# Mutational analysis of a minibinder against a VOC domain-containing protein

A loop phenylalanine, flanked by proline and methionine, gave the site on the target, a VOC domain-containing protein, its most distinctive feature. Hydrophobic strand residues and several aspartates accompanied it. The binder was a helical design of 79 residues.

Target sequence: MSLFITCPVESVERATAFYTALGWTLNTEMSDHNVSCFAIAPEQYVMLGSREMYASVGGVEELIGGPQTPSKVTVSFNLSSREAVDELVDRAGAAGGRIGDTDDYPFMYQRQFDDPDGYHYSPFWMKADADPTA

Starting design: SRKAFVKIVRKYPKSEFLRDILDFAAKNKGDKRAIYNARQGLLFFANAYGVDEKVILEFLKDFLKKGMSVDDYFSYLLN

Initially, binder Phe17, Ile21 and Phe24 on helix 2 gathered around this phenylalanine, target Phe107, while helix 3 reached target Asp103, Tyr105 and Met126. Each mutant was built on, and compared with, the best design so far, termed the incumbent. All structures and binding outcomes were computational predictions, not measurements.

## 1. F17M

F17M left predicted affinity essentially unchanged. Methionine on helix 2 lost the ring's contacts with target Phe107 and Lys127, but kept those with Met126 and Ala128 and the backbone hydrogen bond to Asp129, which apparently sufficed. The starting design remained the incumbent.

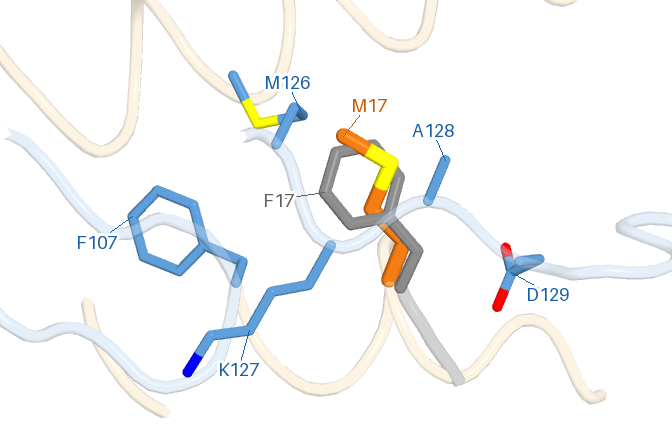
F17M beside target Phe107, Met126 and Asp129, with the old side chain gray, the new orange and target residues blue. The close-ups each come from a single predicted structure, whose polar contacts are dashed; the text goes by what most predictions agree on, which may be fewer bonds.

## 2. G41M

With G41M, predicted affinity decreased. The helix 3 glycine had only grazed target Phe107 and Met126. Methionine lay against both and against Met108, but binder Phe17 lost contact with Met126, suggesting that the added bulk disturbed existing packing.

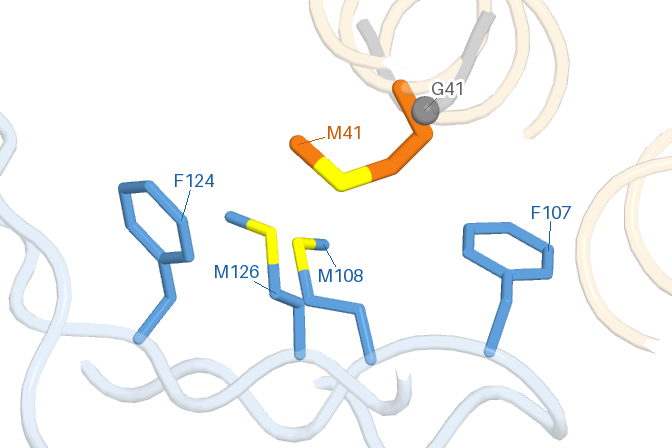
G41M among target Phe107, Met108, Phe124 and Met126.

## 3. K14G

K14G made no appreciable difference to predicted binding. The loop lysine had rested against target Ala134, which glycine scarcely reached, so this contact seemed dispensable.

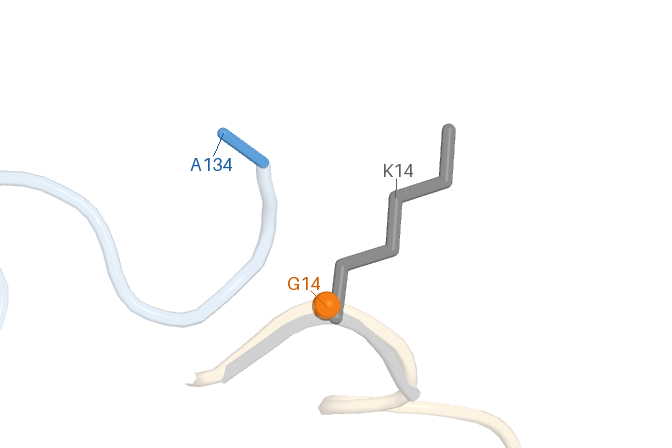
K14G beside target Ala134.

## 4. F17M/I21F/R33A/F44W

Predicted binding was greatly reduced by F17M/I21F/R33A/F44W. The mutant could not be placed reliably, leaving its contacts unknown. Alanine could not preserve the salt bridges to target Asp101 and Asp103, and larger side chains may have crowded target Phe107 and Met126, but no single cause was isolated.

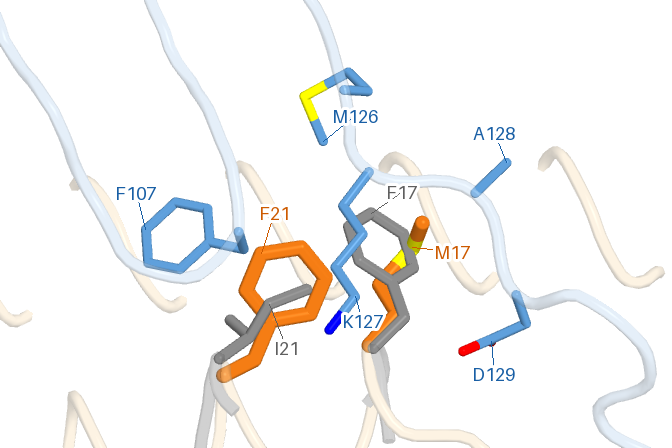
F17M and I21F near target Phe107, Met126 and Asp129.

## 5. Y12Q/K14R/E16A/F24Q

Y12Q/K14R/E16A/F24Q sharply decreased predicted affinity, and no dependable binding geometry emerged. In the incumbent, binder Tyr12 lay against target Pro132 and Thr133, and binder Phe24 covered target Tyr105, Pro106 and Phe107. Exchanging both rings for polar glutamines plausibly weakened these patches, although the other mutations may have contributed.

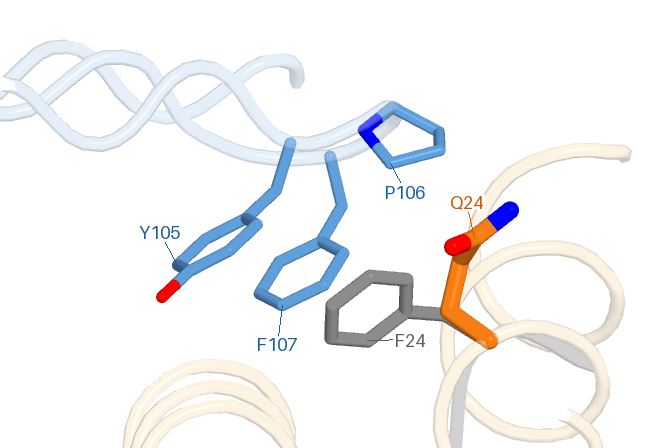
F24Q overlaid on the earlier design's pose, beside target Tyr105, Pro106 and Phe107.

## 6. F24M

Predicted binding was about the same with F24M, which was not retained. Methionine on helix 2 gave up target Pro106 but still met Tyr105 and Phe107, suggesting that a flexible hydrophobic chain could stand in for the ring.

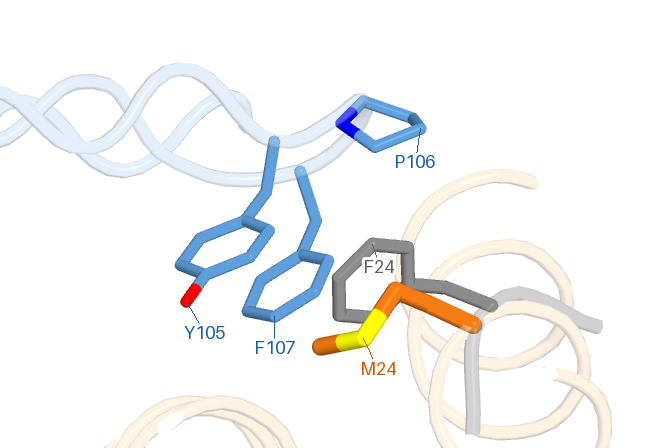
F24M beside target Tyr105, Pro106 and Phe107.

## 7. G41F

G41F caused a large decrease in predicted affinity, and the complex could not be modelled with confidence. Together with the methionine result, this implied that helix 3 passed too close to target Phe107 and Met126 to accept bulk here, particularly a rigid ring.

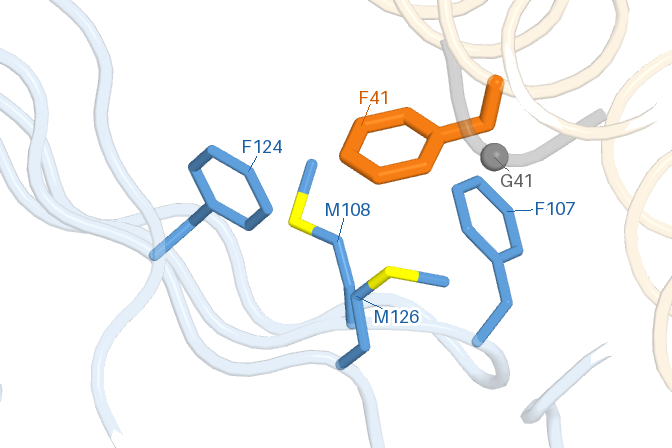
G41F among target Phe107, Met108, Phe124 and Met126.

## 8. K14Y/E16N/F17L/F44M

For K14Y/E16N/F17L/F44M, predicted binding was reduced. Binder positions 14 and 16 kept their contacts, and Met44 added target Phe124. Binder Leu17 retained target Phe107 and the backbone bond to Asp129, but lost Met126, Lys127 and Ala128. That loss offered a possible explanation, though leucine was not tested alone.

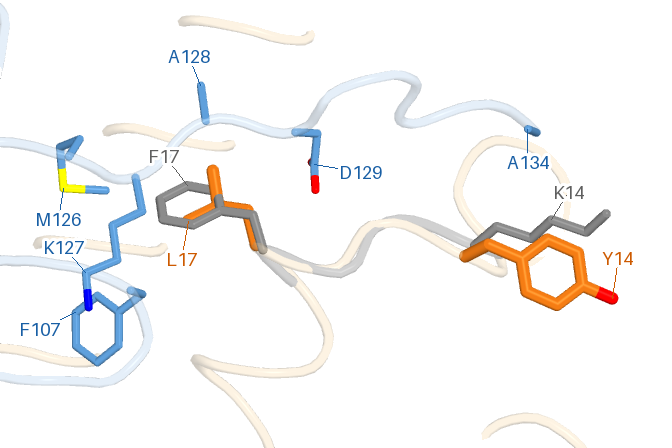
F17L and K14Y near target Phe107, Met126, Asp129 and Ala134.

## 9. R33K

R33K increased predicted affinity, and this mutant became the incumbent. The helix 3 arginine had formed salt bridges with target Asp101 and Asp103, whereas lysine paired only with Asp103. Elsewhere, binder Tyr49 gained a hydrogen bond to target Asp129. A subtle repositioning may have helped, since the local contacts did not explain the gain.

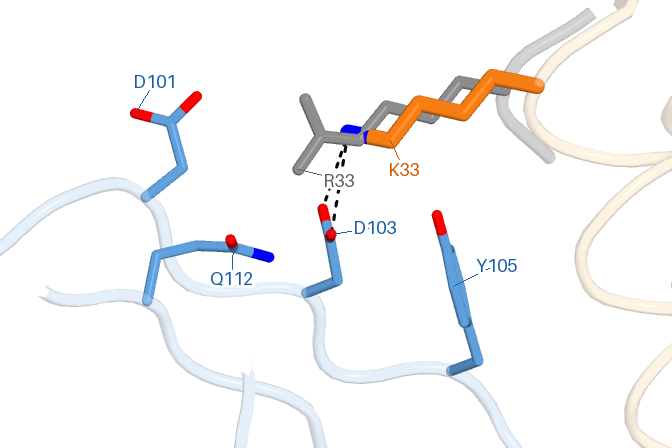
R33K near target Asp101, Asp103 and Tyr105.

## 10. A34K

A34K left predicted affinity where it was and was not carried forward. Alanine on helix 3 had made no persistent contact, while lysine leaned on target Tyr105. The cost of ordering a flexible chain may have offset that packing.

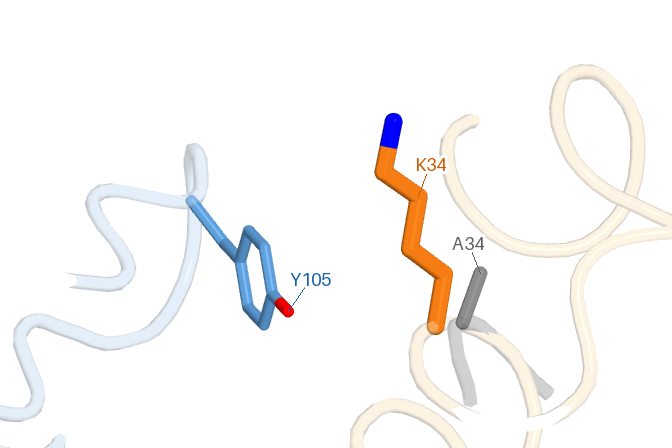
A34K beside target Tyr105.

## 11. F17M/F44Y/Y49F/K61A

Predicted affinity decreased with F17M/F44Y/Y49F/K61A. Binder Tyr44 added contacts with target Asn78 and Phe124, and position 61 stayed outside the interface. However, binder Phe49 lacked the hydroxyl that had bonded to target Asp129, Met17 lost its backbone bond to that aspartate along with some packing, and binder Glu16 brought a like charge near it. Because F17M alone had been neutral, the combined disruption around Asp129 seemed the likelier cause.

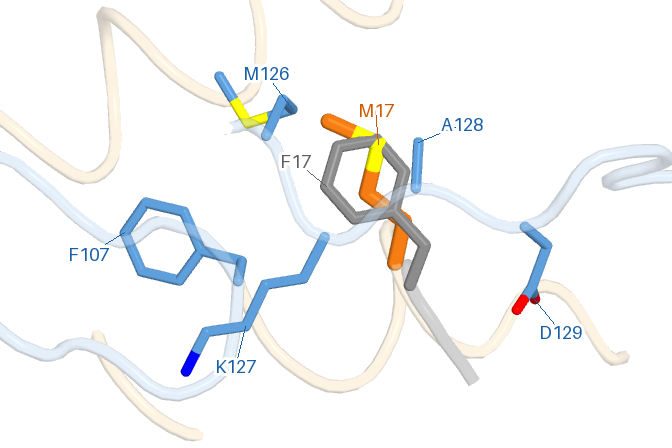
F17M near target Phe107, Met126, Ala128 and Asp129.

## 12. E16K/D23S/Q40M/F59L

E16K/D23S/Q40M/F59L improved predicted binding, and all four mutations entered the incumbent. On helix 3, Gln40 had only brushed target Met126; methionine settled against target Phe124, while binder Phe44 gained target Asn78. Binder Lys16 kept the backbone bond to target Asp129, though Tyr49 lost its additional bond. Binder positions 23 and 59 made no lasting contact. Hydrophobic coverage of the strand and less negative charge facing an acidic site were both plausible contributors, but could not be separated.

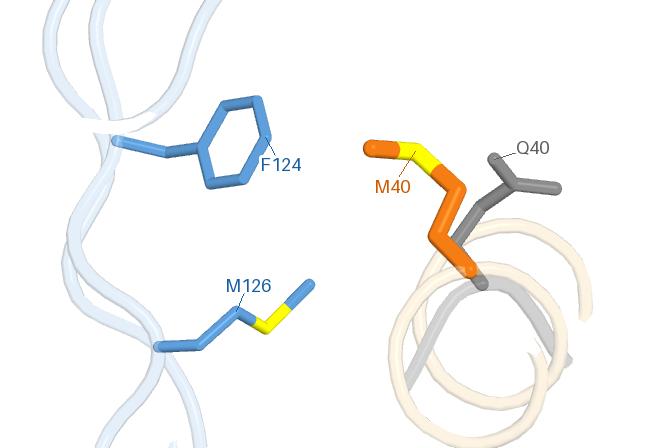
Q40M beside target Phe124 and Met126.

## 13. N37Y

With N37Y, predicted affinity increased, giving a new incumbent. The helix 3 asparagine had contacted target Tyr105 and Met108 and hydrogen-bonded to Tyr105. Tyrosine kept the packing and extended to target Gln110, bonding there instead, while binder Met40 gained target Met126. A long aromatic side chain with a polar tip appeared to suit this mixed surface.

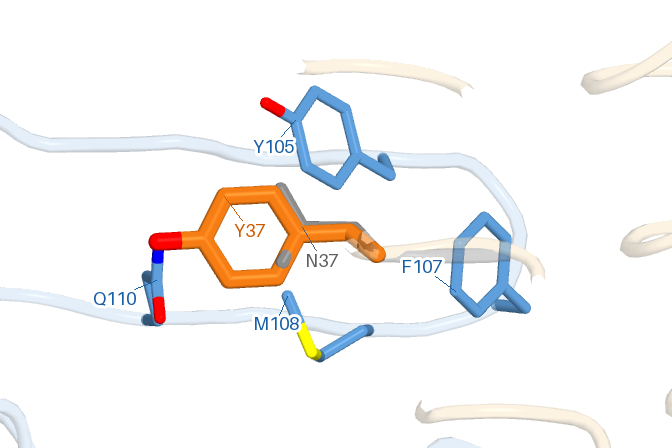
N37Y among target Tyr105, Phe107, Met108 and Gln110.

## 14. Y36F

Y36F had no evident effect on predicted binding, so the incumbent stood. Neither ring engaged the target consistently from this helix 3 position, which presumably made the hydroxyl expendable.

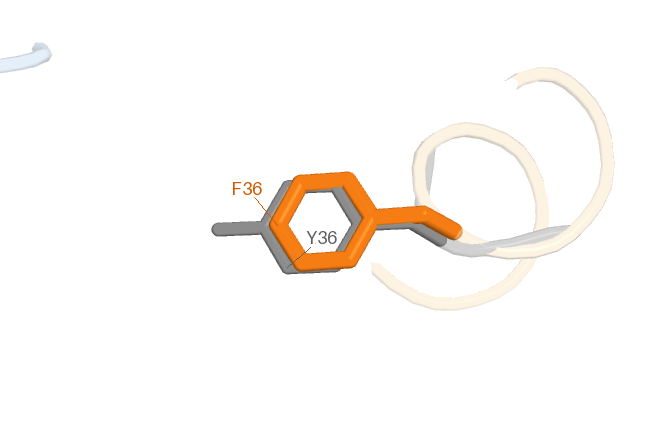
Y36F, with no target residue near enough to draw.

## 15. P13K

Predicted affinity held steady with P13K, which was not adopted. Neither loop residue maintained contact with the target, and a new contact between binder Ser15 and target Pro132 brought no apparent benefit.

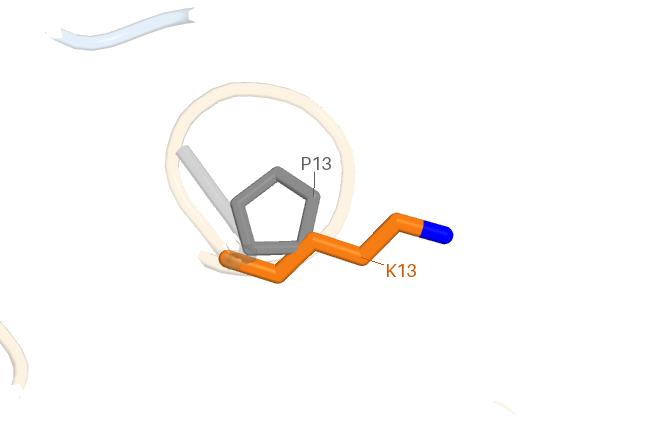
P13K, with no target residue within drawing range.

## 16. I21Y/K33H/M40Y/Y49L

I21Y/K33H/M40Y/Y49L greatly reduced predicted binding. Binder Tyr21 still met target Phe107, and binder Tyr40 touched target Ser76 and Phe124. However, His33 lost the salt bridge to target Asp103, and Leu49 could not bond to the backbone of target Asp129. Binder Tyr12 also left target Pro132 and Thr133, and binder Tyr37 left target Tyr105. These widespread losses could not be assigned to one mutation.

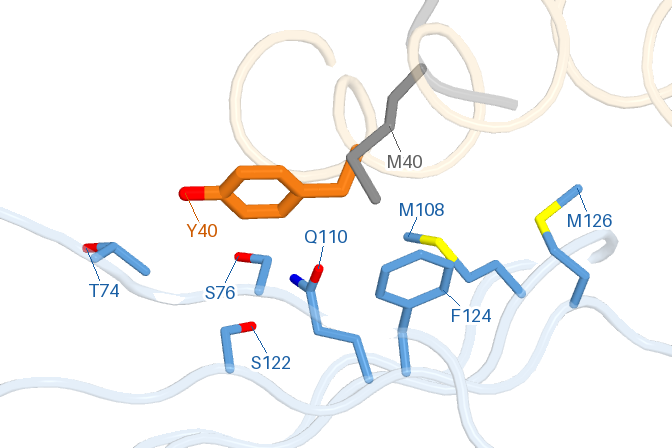
M40Y among target Ser76, Phe124 and Met126.

## The final design and the target's preferences

The best design was mutant 13, carrying E16K/D23S/R33K/N37Y/Q40M/F59L. Its predicted binding was greatly improved over the start, and its interface was modelled with confidence.

Final sequence: SRKAFVKIVRKYPKSKFLRDILSFAAKNKGDKKAIYYARMGLLFFANAYGVDEKVILELLKDFLKKGMSVDDYFSYLLN

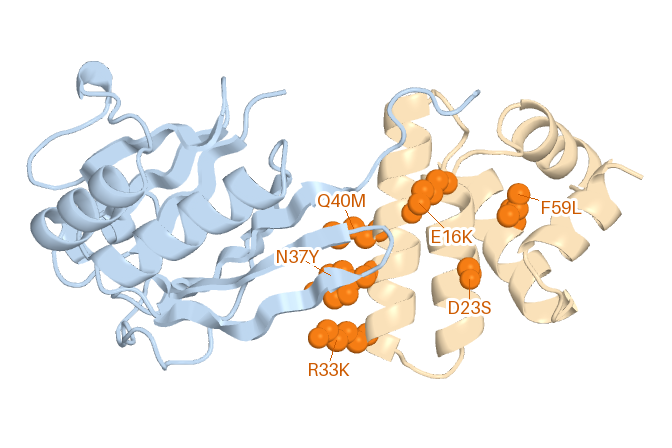
The final complex, with the target pale blue, the binder pale orange and side chains differing from the start as orange spheres.

The predictions favored hydrophobic side chains at binder positions 17, 21 and 24 around target Phe107, with methionine tolerated singly at 17 or 24. On helix 3, they favored lysine at 33 opposite target Asp103 and tyrosine at 37 reaching target Gln110. Binder Met40 and Phe44 covered target Phe124 and Met126, although neither was tested alone. The preferred designs also held target Asp129 through backbone bonds from binder positions 16 and 17 and the hydroxyls of Ser15 and Tyr49.

The predictions disfavored bulk in place of binder Gly41, as well as combinations that stripped away aromatic packing, the salt bridge or the bonds to target Asp129. Additional contacts did not in themselves increase predicted affinity, especially when they came at the expense of established ones.